Minibinder variants against a ChrR-like cupin domain-containing protein

The target is a ChrR-like cupin domain-containing protein; cupins are small proteins built around a beta-barrel. The binder is a 63-residue minibinder with three helices, a loop at its N-terminus and a short tail after the third helix.

Target sequence: MPEAPTTEPWAGTPPVPHALRPDAKPEAYMAKIAEGDEKLWVPIVEDVYSKPVWISPSLNMWADVLMAKKPCIVNRHYHPKPIWAYTISGKWAYLEHDWTATAGDFIFETPGESHTLVSYEHPDPMKVFFVVSGPLMWLDEEGNSVGHYDVFDYMRDAREHYEKVGLGADYVDTLIR

Starting design: MVTLSKPTEEEKAIAEELAKLYFENGMTREQLRQKYIDDHGGGNKSAMYAVLARTVEIIIERK

Here is the predicted structure of the unmutated complex.
């Protein structure tokens, strides 16, 4: 039975079905993350919405699709941990950086840099898939920290919205990993 | 969070001047924001963001 090891990387390795790791959180799957019932979209501010995809309180992380229906600004902030962004539609930038992003563009947001998000006029709304490491640290124009926003704030806001629209606050629990 | 307004003609002219400082003087985007605040104040955030967002567009278009 030591014949399982071979020169082929996978020949002696059985499939690793999810069910053999009962202590791990189950997989998460969401079809067509940039679409869905309008109730799923959590208002952040006027004309800006977040649709949660998954939420990890222990990691202080979440993934969402951020949508802006009209040109907008997200206030100056920084993140002490990284963020990943993939642009689904629209045109946006950070005022502090030398790029604009449109559909298909990927950004790794290095920790500690100041970000002021700008959503530009475009035929399609801005939709960006973010994997966010909390916290966001809000900055004033002098660069002083004036507040924060992390996964627990995100969960509270999502629960409040889902209760209000009739999906129930416990919908958030289905997204927790 | 604020709405991003289309820049007025005056705001477009300011954005052109800031873009020149980027290309000609090597100013960073953080320095351009501070330059705007020094020259015009930061109290009217709608105007500031309209200018700075347009400045970014000019820089990217001309690179």
């Amino acid at each position: 039975m030591p014949e399982a090891p071979t020169t082929e990387p996978w020949a002696g390795t059985p499939p690793v079905p999810h069910a053999l790791r009962p202590d791990a959180k189950p997989e998460a799957y969401m079809a067509k993350i940039a679409e869905g019932d309008e109730k799923l979209w959590v208002p952040i501010v006027e004309d800006v919405y977040s649709k949660p995809v998954w939420i990890s309180p222990s990691l202080n992380m979440w993934a969402d699709v951020l949508m802006a229906k009209k040109p907008c600004i997200v206030n100056r902030h920084y993140h002490p941990k990284p963020i990943w962004a993939y642009t689904i539609s629209g045109k946006w930038a950070y005022l502090e950086h030398d790029w604009t992003a449109t559909a298909g563009d990927f950004i790794f947001e290095t920790p500690g840099e100041s970000h002021t998000l700008v959503s530009y006029e475009h035929p399609d709304p801005m939709k960006v898939f973010f994997v966010v490491s909390g916290p966001l640290m809000w900055l004033d124009e002098e660069g002083n920290s004036v507040g924060h926003y992390d996964v627990f704030d995100y969960m509270r806001d999502a629960r409040e919205h889902y209760e209000k629209v009739g999906l129930g606050a416990d919908y958030v629990d289905t997204l927790i990993r | 969070m604020v709405t991003l307004s289309k820049p007025t003609e005056e705001e477009k002219a300011i954005a052109e001047e800031l873009a020149k400082l980027y290309f000609e003087n090597g100013m960073t985007r953080e320095q351009l924001r501070q330059k705007y605040i020094d020259d015009h104040g930061g109290g009217n955030k709608s105007a500031m963001y309209a200018v700075l967002a347009r400045t970014v567009e000019i820089i990217i278009e001309r690179k």

The starting design has no dependable placement. The model builds the binder, but does not settle on where it sits against the target, so none of its residues can be assigned a trustworthy contact. Structures and outcomes alike are computed, the outcomes from scoring modelled interfaces, and nothing here has been measured at the bench. Whether any of these designs really binds is unknown. Each variant below is compared with the template, meaning the best design so far, which at the outset is the starting design.

1. The first variant is R29F+V56L, and it scores below the template, which stays as it was. R29 is on helix 2 and V56 on helix 3. The first substitution swaps a long, positively charged side chain for an aromatic ring; the second only lengthens a greasy one. Neither the old residues nor the new ones have a reliable position against the target, so the contacts cannot explain the drop, and the two changes cannot be told apart.

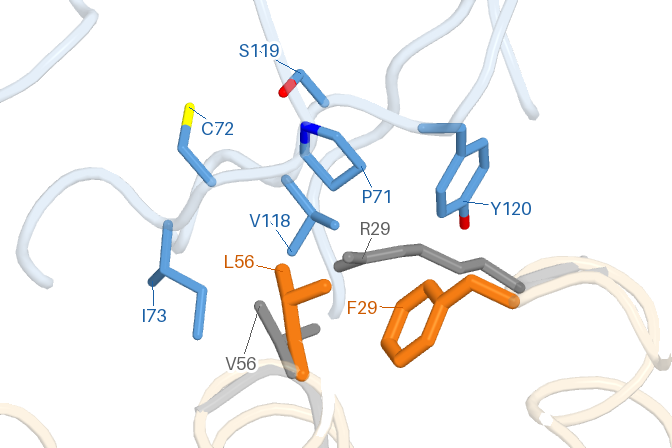
R29F+V56L with the old side chains in gray, the new ones in orange and the target's residues, including P71, I73, V118 and Y120, in blue. In every panel, a dashed line is a polar contact in that particular model; only those that persist from model to model count as bonds in the text.

2. R33K, one turn further along helix 2 from R29, scores below the template, so R33 is kept. This is a mild substitution on paper: both side chains are long and positively charged, but arginine's flat, broad head group can form more hydrogen bonds than lysine's single amine. That difference may matter here, though the pose is too uncertain before and after to show which target residue would feel it.

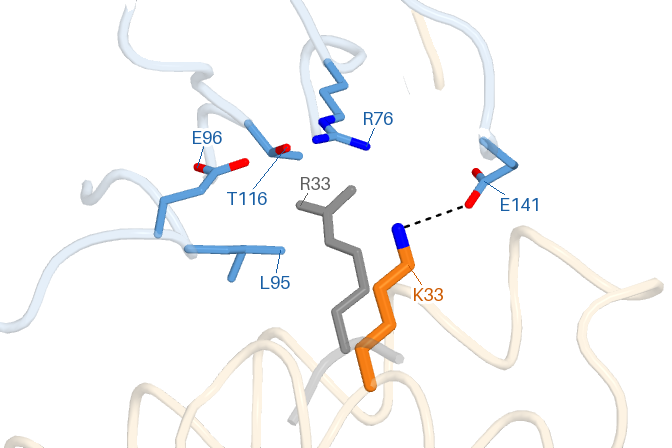
R33K, drawn with the target's R76, L95, E96, T116 and E141.

3. Y49E+E57P puts two substitutions on helix 3, and the pair scores below the template. Y49E replaces a large aromatic side chain with a small, negatively charged one, while E57P removes an acid and inserts proline. Proline fits poorly inside a helix, so a disturbed helix 3 is one possible reason for the result. The model offers no firm contacts for either version, and the pair does not reveal which change costs more. The template is unchanged.

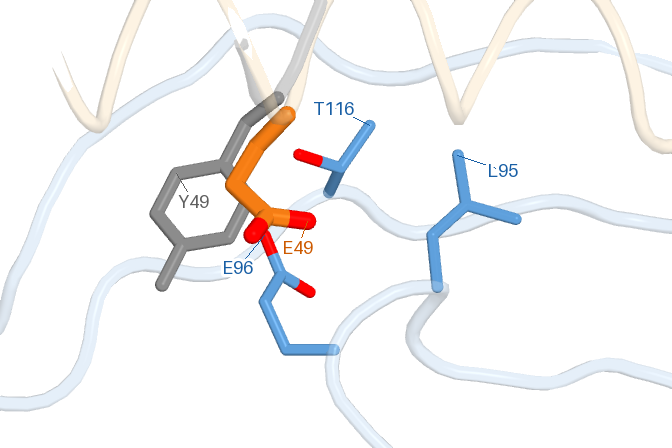
Y49E from the Y49E+E57P variant, with the target's L95, E96 and T116.

4. R29N+E57V scores below the template and is not carried forward. On helix 2, arginine gives way to a short, uncharged polar residue; on helix 3, glutamate gives way to a greasy, branched one. Each substitution removes a charge, one positive and one negative. With no trustworthy placement on either side of the comparison, it remains open whether either charge was meeting a partner on the target, and the blame cannot be divided.

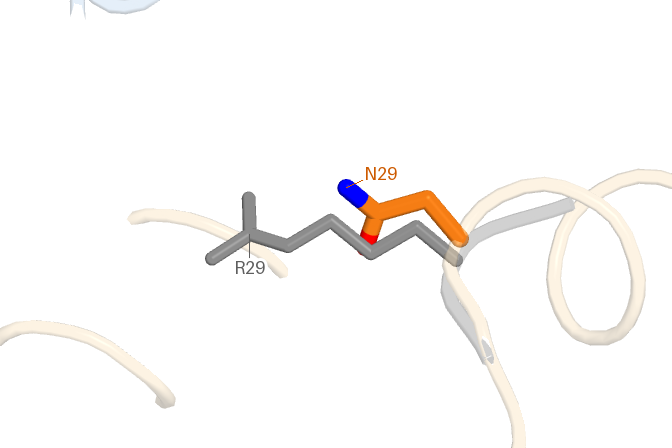
R29N from the R29N+E57V variant, where no target residue lies close enough to be drawn.

5. R29M, tried alone, scores below the template, so R29 stays. Methionine keeps much of arginine's length and flexibility but drops the charge and the hydrogen-bonding groups. As a single substitution, it shows that a change at position 29 is enough to lower the score in this template. The reason is not visible, because the model does not place residue 29 reliably against the target in either design.

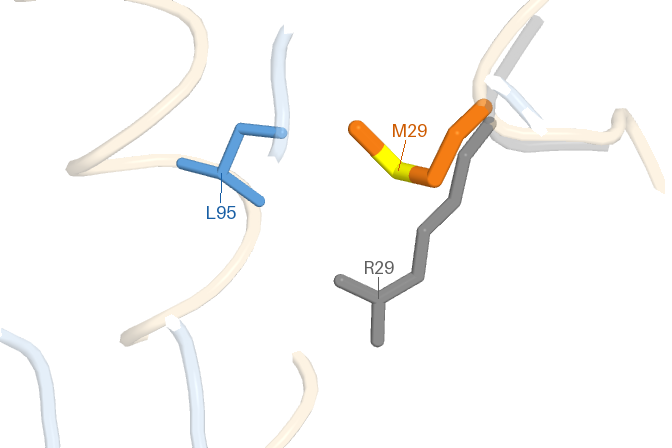
R29M, drawn with the target's L95.

6. R33E scores below the template, which is retained. The substitution reverses the charge at this helix 2 position, from positive to negative, and shortens the side chain. Charge cannot be the whole story at position 33, since lysine, which preserves it, also scores below arginine. No dependable contact is available for R33 or E33, so the cause stays open.

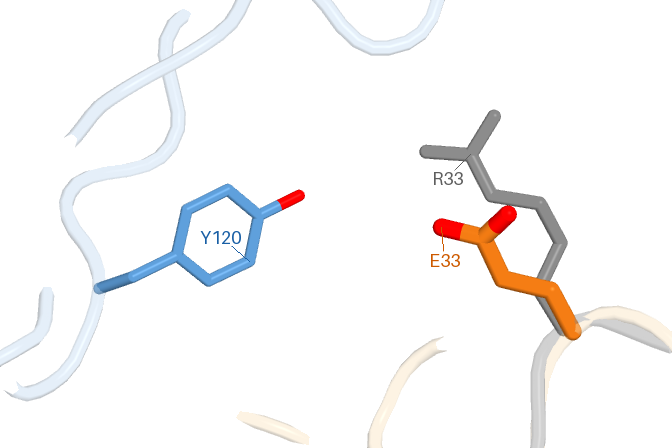
R33E, drawn with the target's Y120.

7. R33N scores level with the template, so it brings no gain and R33 is kept. Asparagine is short, polar and uncharged, which makes this a larger chemical step than lysine, yet it is the better tolerated of the two. In this template, then, the predictions do not show a strict need for positive charge at position 33. The interface is still not placed firmly enough to say what either side chain does there.

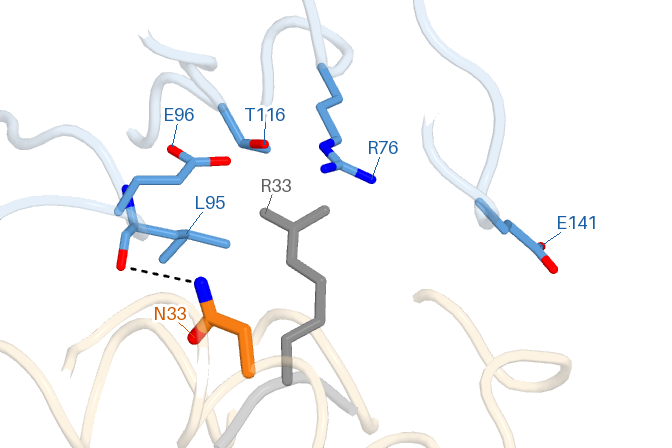
R33N, drawn with the target's R76, L95, E96, T116 and E141.

8. E57Y scores below the template, and E57 is retained. On helix 3, a flexible acid becomes a bulky aromatic residue with no negative charge. Because this is a single substitution, the loss belongs to position 57 itself, which the earlier pairs could not establish. Size and charge change together, however, and without a reliable pose there is no telling which matters more.

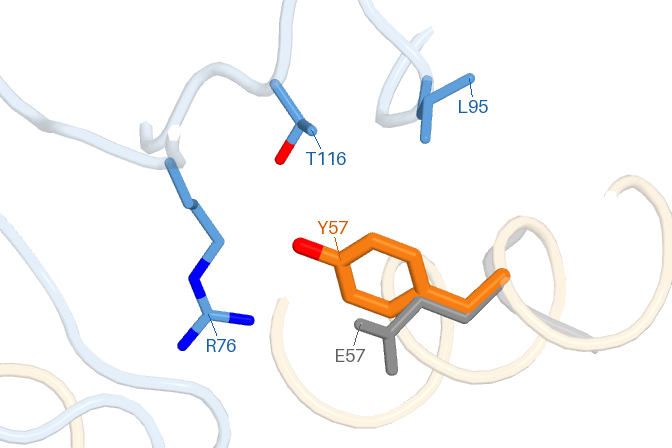
E57Y, drawn with the target's R76, L95 and T116.

9. R29Y scores below the template, leaving R29 in place. Tyrosine is large and aromatic, with a hydroxyl that can still form a hydrogen bond, but it lacks arginine's charge and reach. Phenylalanine and asparagine, each tested with a partner, and methionine, tested alone, also fall below arginine in this template. All four lack the positive charge, but the contacts are too uncertain to confirm that as the cause.

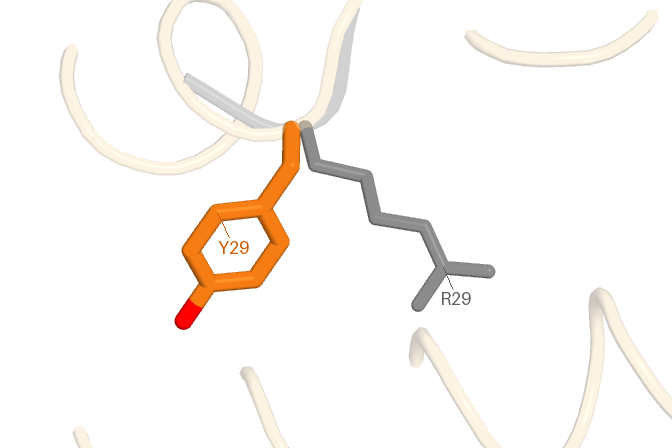
R29Y, where no target residue lies close enough to be drawn.

10. L4A+V56L scores below the template and is dropped. L4 lies in the N-terminal loop, where alanine removes most of a greasy side chain; V56L, on helix 3, adds a little bulk. If L4 is buried against something, the shorter side chain would leave a gap, but the model does not show this with confidence. V56L has now appeared in two variants that score below the template, both times with a partner, so its own effect remains unknown.

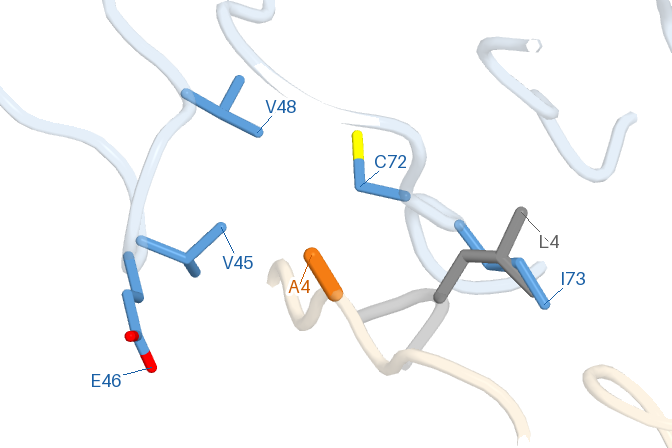
L4A from the L4A+V56L variant, with the target's V45, E46, V48, C72 and I73.

11. K45R, near the start of helix 3, scores level with the template, so the lysine stays. The substitution preserves the positive charge and roughly the length, changing mainly the shape of the head group. Such a conservative swap could well pass unnoticed, particularly if the residue does little at the interface, but no reliable contact is available to test that idea.

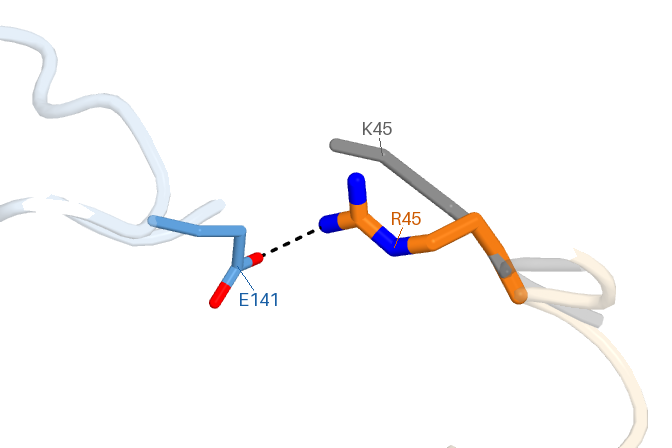
K45R, drawn with the target's E141.

12. L4M+E57R scores below the template, which does not change. In the N-terminal loop, leucine becomes methionine, which is also greasy but longer and more flexible. On helix 3, glutamate becomes arginine, reversing the charge. The charge reversal is the more drastic step, and E57Y alone already scores below the template, but this pair does not isolate either substitution, and no dependable contacts help to separate them.

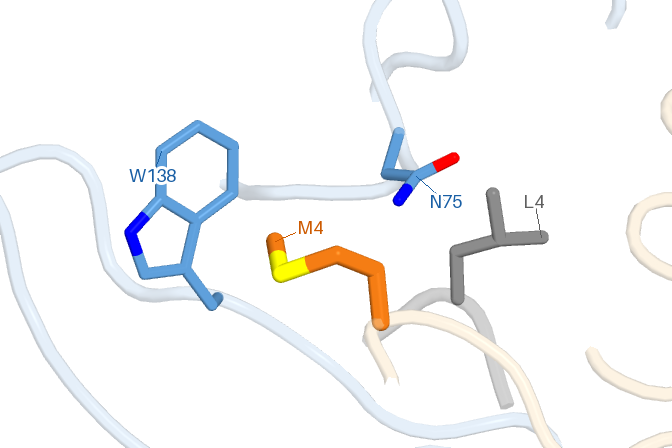
L4M from the L4M+E57R variant, with the target's N75 and W138.

13. V2T scores above the template and becomes the new template. Position 2 is in the N-terminal loop. V2 had no reliable placement, whereas T2 is confidently modelled with a backbone-to-backbone hydrogen bond to the target's I73, which lies in a strand. The side chain does not make that bond, and valine has the same backbone groups, so the contact alone does not explain why threonine does better. T2 is carried forward.

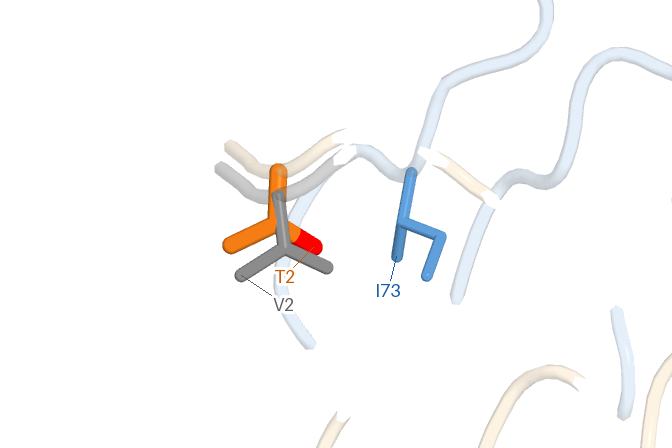
V2T, drawn with the target's I73.

14. R29M, now made in the template carrying T2, scores below it, so R29 is kept. In this template, R29 has clear work to do: its side chain hydrogen-bonds to the backbone of the target's L95 and H97, lies against E96 and D98, and forms a salt bridge with D98. With M29, the confident placement is lost. Methionine cannot replace the charge pairing with D98, which is a likely part of the cost.

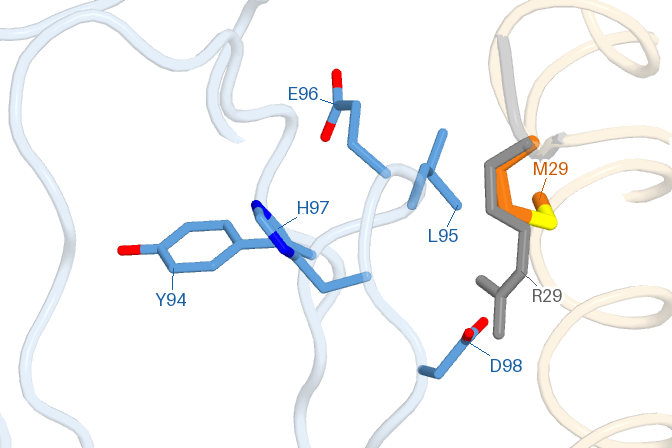
R29M laid onto the earlier design's pose, with the target's Y94, L95, E96, H97 and D98.

15. R29M+I60D scores far above the template, and both substitutions are carried forward. M29 gives up arginine's polar contacts and rests against the target's E96 and H97. On helix 3, I60 had lain against D98 and W99; D60 instead touches W99 and T100 and hydrogen-bonds to T100. That new polar contact, which isoleucine's side chain could not make, may contribute. Elsewhere, L4 now meets V118, V56 meets D98 and E57 meets K91, while R33 loses a hydrogen bond to T116. R29M alone scored below this same template, so the gain depends on I60D being present; I60D by itself is untested.

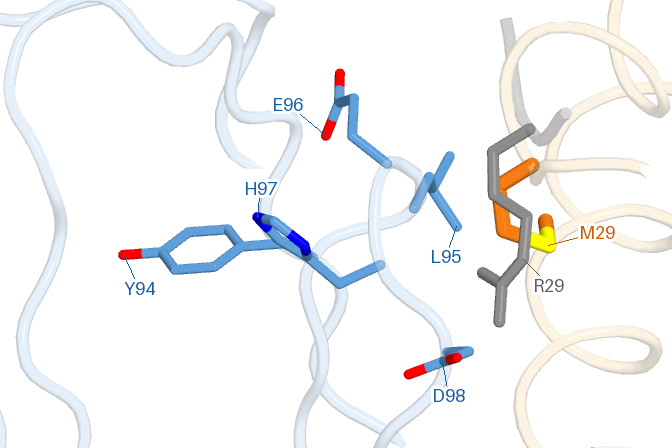
R29M from the R29M+I60D variant, with the target's Y94, L95, E96, H97 and D98.

16. M29Q scores far below the template, so M29 stays. Glutamine is similar in length to methionine but polar. It still lies against the target's E96 and H97, and its side chain adds hydrogen bonds to the backbone of L95 and H97. R33 also regains its hydrogen bond to T116. On contacts alone this variant looks richer than the template, so they do not account for the large drop. Extra hydrogen bonds in a model do not guarantee a better predicted interface.

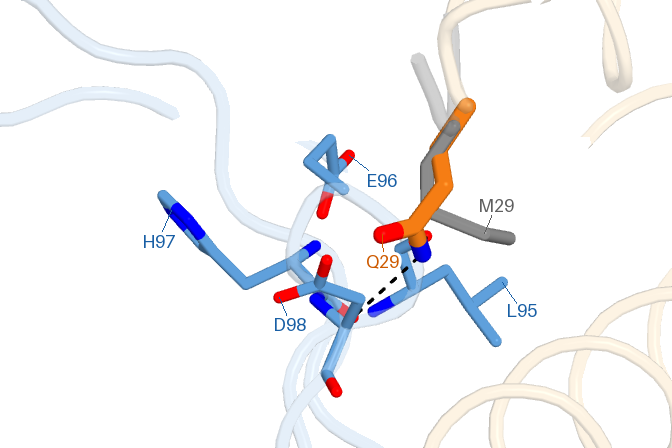
M29Q, drawn with the target's L95, E96, H97 and D98.

17. E30A+R33K scores far below the template and is not carried forward. Both positions are on helix 2. E30 makes only marginal contact with the target's R76, and A30 makes no lasting contact at all. R33 forms a salt bridge with E141 despite sitting near the like-charged R76; K33 remains near R76 but no longer pairs with E141. Losing that pairing while keeping the repulsion is a plausible reason, though the effects of the two substitutions are not separated.

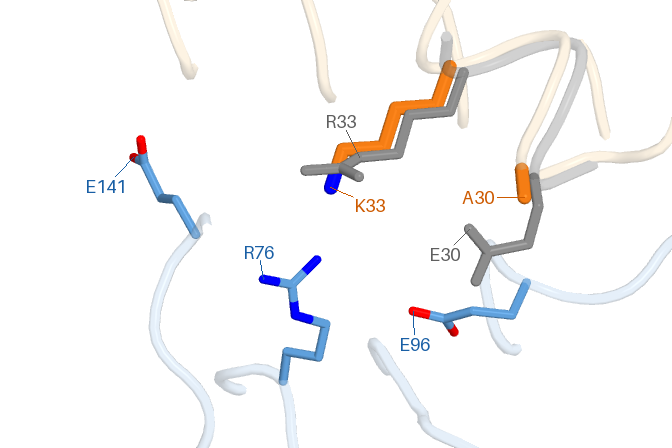
E30A+R33K, drawn with the target's R76, E96 and E141.

18. K63Y, in the tail after helix 3, scores far below the template, and K63 is retained. The lysine side chain forms a salt bridge with the target's D98 and also hydrogen-bonds to that residue's backbone. With Y63, the model no longer places the interface with confidence. Tyrosine is aromatic and uncharged, so it cannot pair with the acid as lysine does, and this probably contributes to the loss.

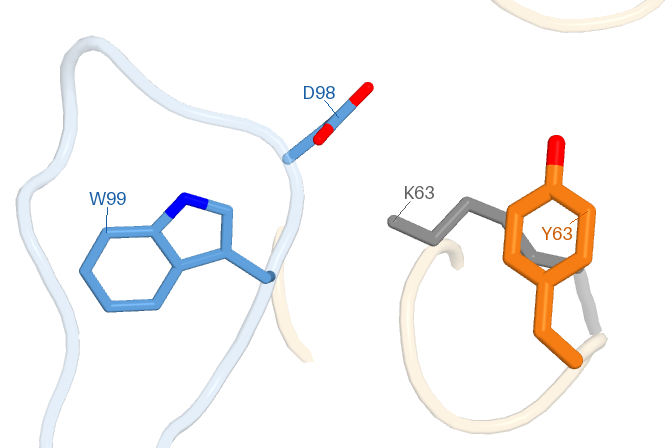
K63Y laid onto the earlier design's pose, with the target's D98 and W99.

19. L21A scores level with the template, so L21 is kept. This helix 1 residue has no lasting contact with the target as either leucine or alanine, which is consistent with the small effect of shortening it. One contact does change elsewhere: Y49 loses its hydrogen bond to the target's E141. Since the score holds, that bond does not appear decisive here.

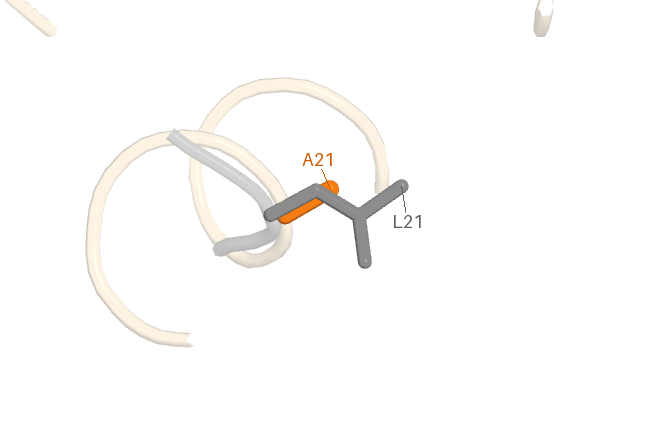
L21A, where no target residue lies close enough to be drawn.

The best design overall is the template from R29M+I60D, which differs from the starting design by V2T, R29M and I60D. It scores far above the start, and its predicted interface is confident.

Final design: MTTLSKPTEEEKAIAEELAKLYFENGMTMEQLRQKYIDDHGGGNKSAMYAVLARTVEIIDERK

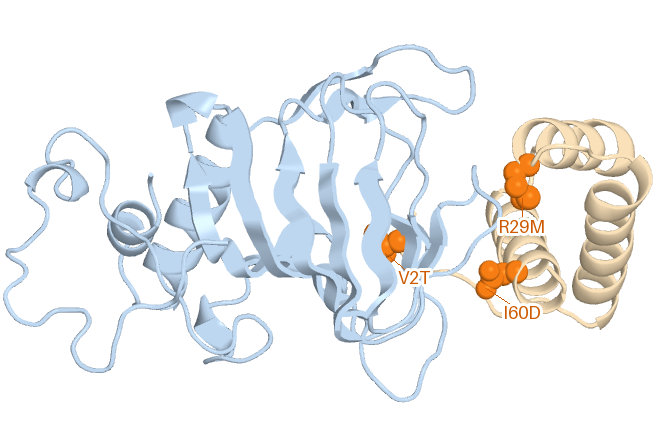
The whole final complex, with the target in pale blue, the binder in pale orange and the side chains that differ from the start as orange spheres.

What this target wants from a binder, as far as the predictions go, is a chain that joins its strand region around I73 and also covers the loop from L95 to T100. At the first site, the N-terminal loop does the work. T2 bonds backbone to backbone with I73, and L4 does the same with P71 while its greasy side chain rests among P71, C72, I73 and V118. The predictions favor keeping leucine at position 4: alanine and methionine both score lower, although each was tested with a partner.

At the loop, side chains need to suit their particular neighbors. K63 answers the acid D98 with a positive charge, and replacing it with tyrosine is very costly. D60 offers T100 a hydrogen-bonding partner, while V56 and I59 supply greasy contact with D98's side. Position 29 depends on its surroundings: arginine is favored over methionine while I60 is present, but methionine belongs to the best design once D60 is in place, and glutamine there is far worse.

Around these sites, an acid is favored at position 57, where E57 pairs with the target's K91 and also touches Y120. Every replacement tried there scores lower, though only tyrosine was tested alone. R33 can pair with E141, but it also sits near R76, and asparagine matched it in the starting design, so the case for arginine is moderate. Y49 lies against I73 and L95, and its aromatic bulk looks useful, but its only replacement was tested alongside a proline. K45 and L21 appear tolerant of the single changes tried.

The predictions therefore advise against removing the charge at K63, replacing the acid at 57, or judging a substitution by its count of hydrogen bonds. They also favor retesting a rejected substitution when a neighboring residue changes, since R29M falls short alone and succeeds alongside I60D.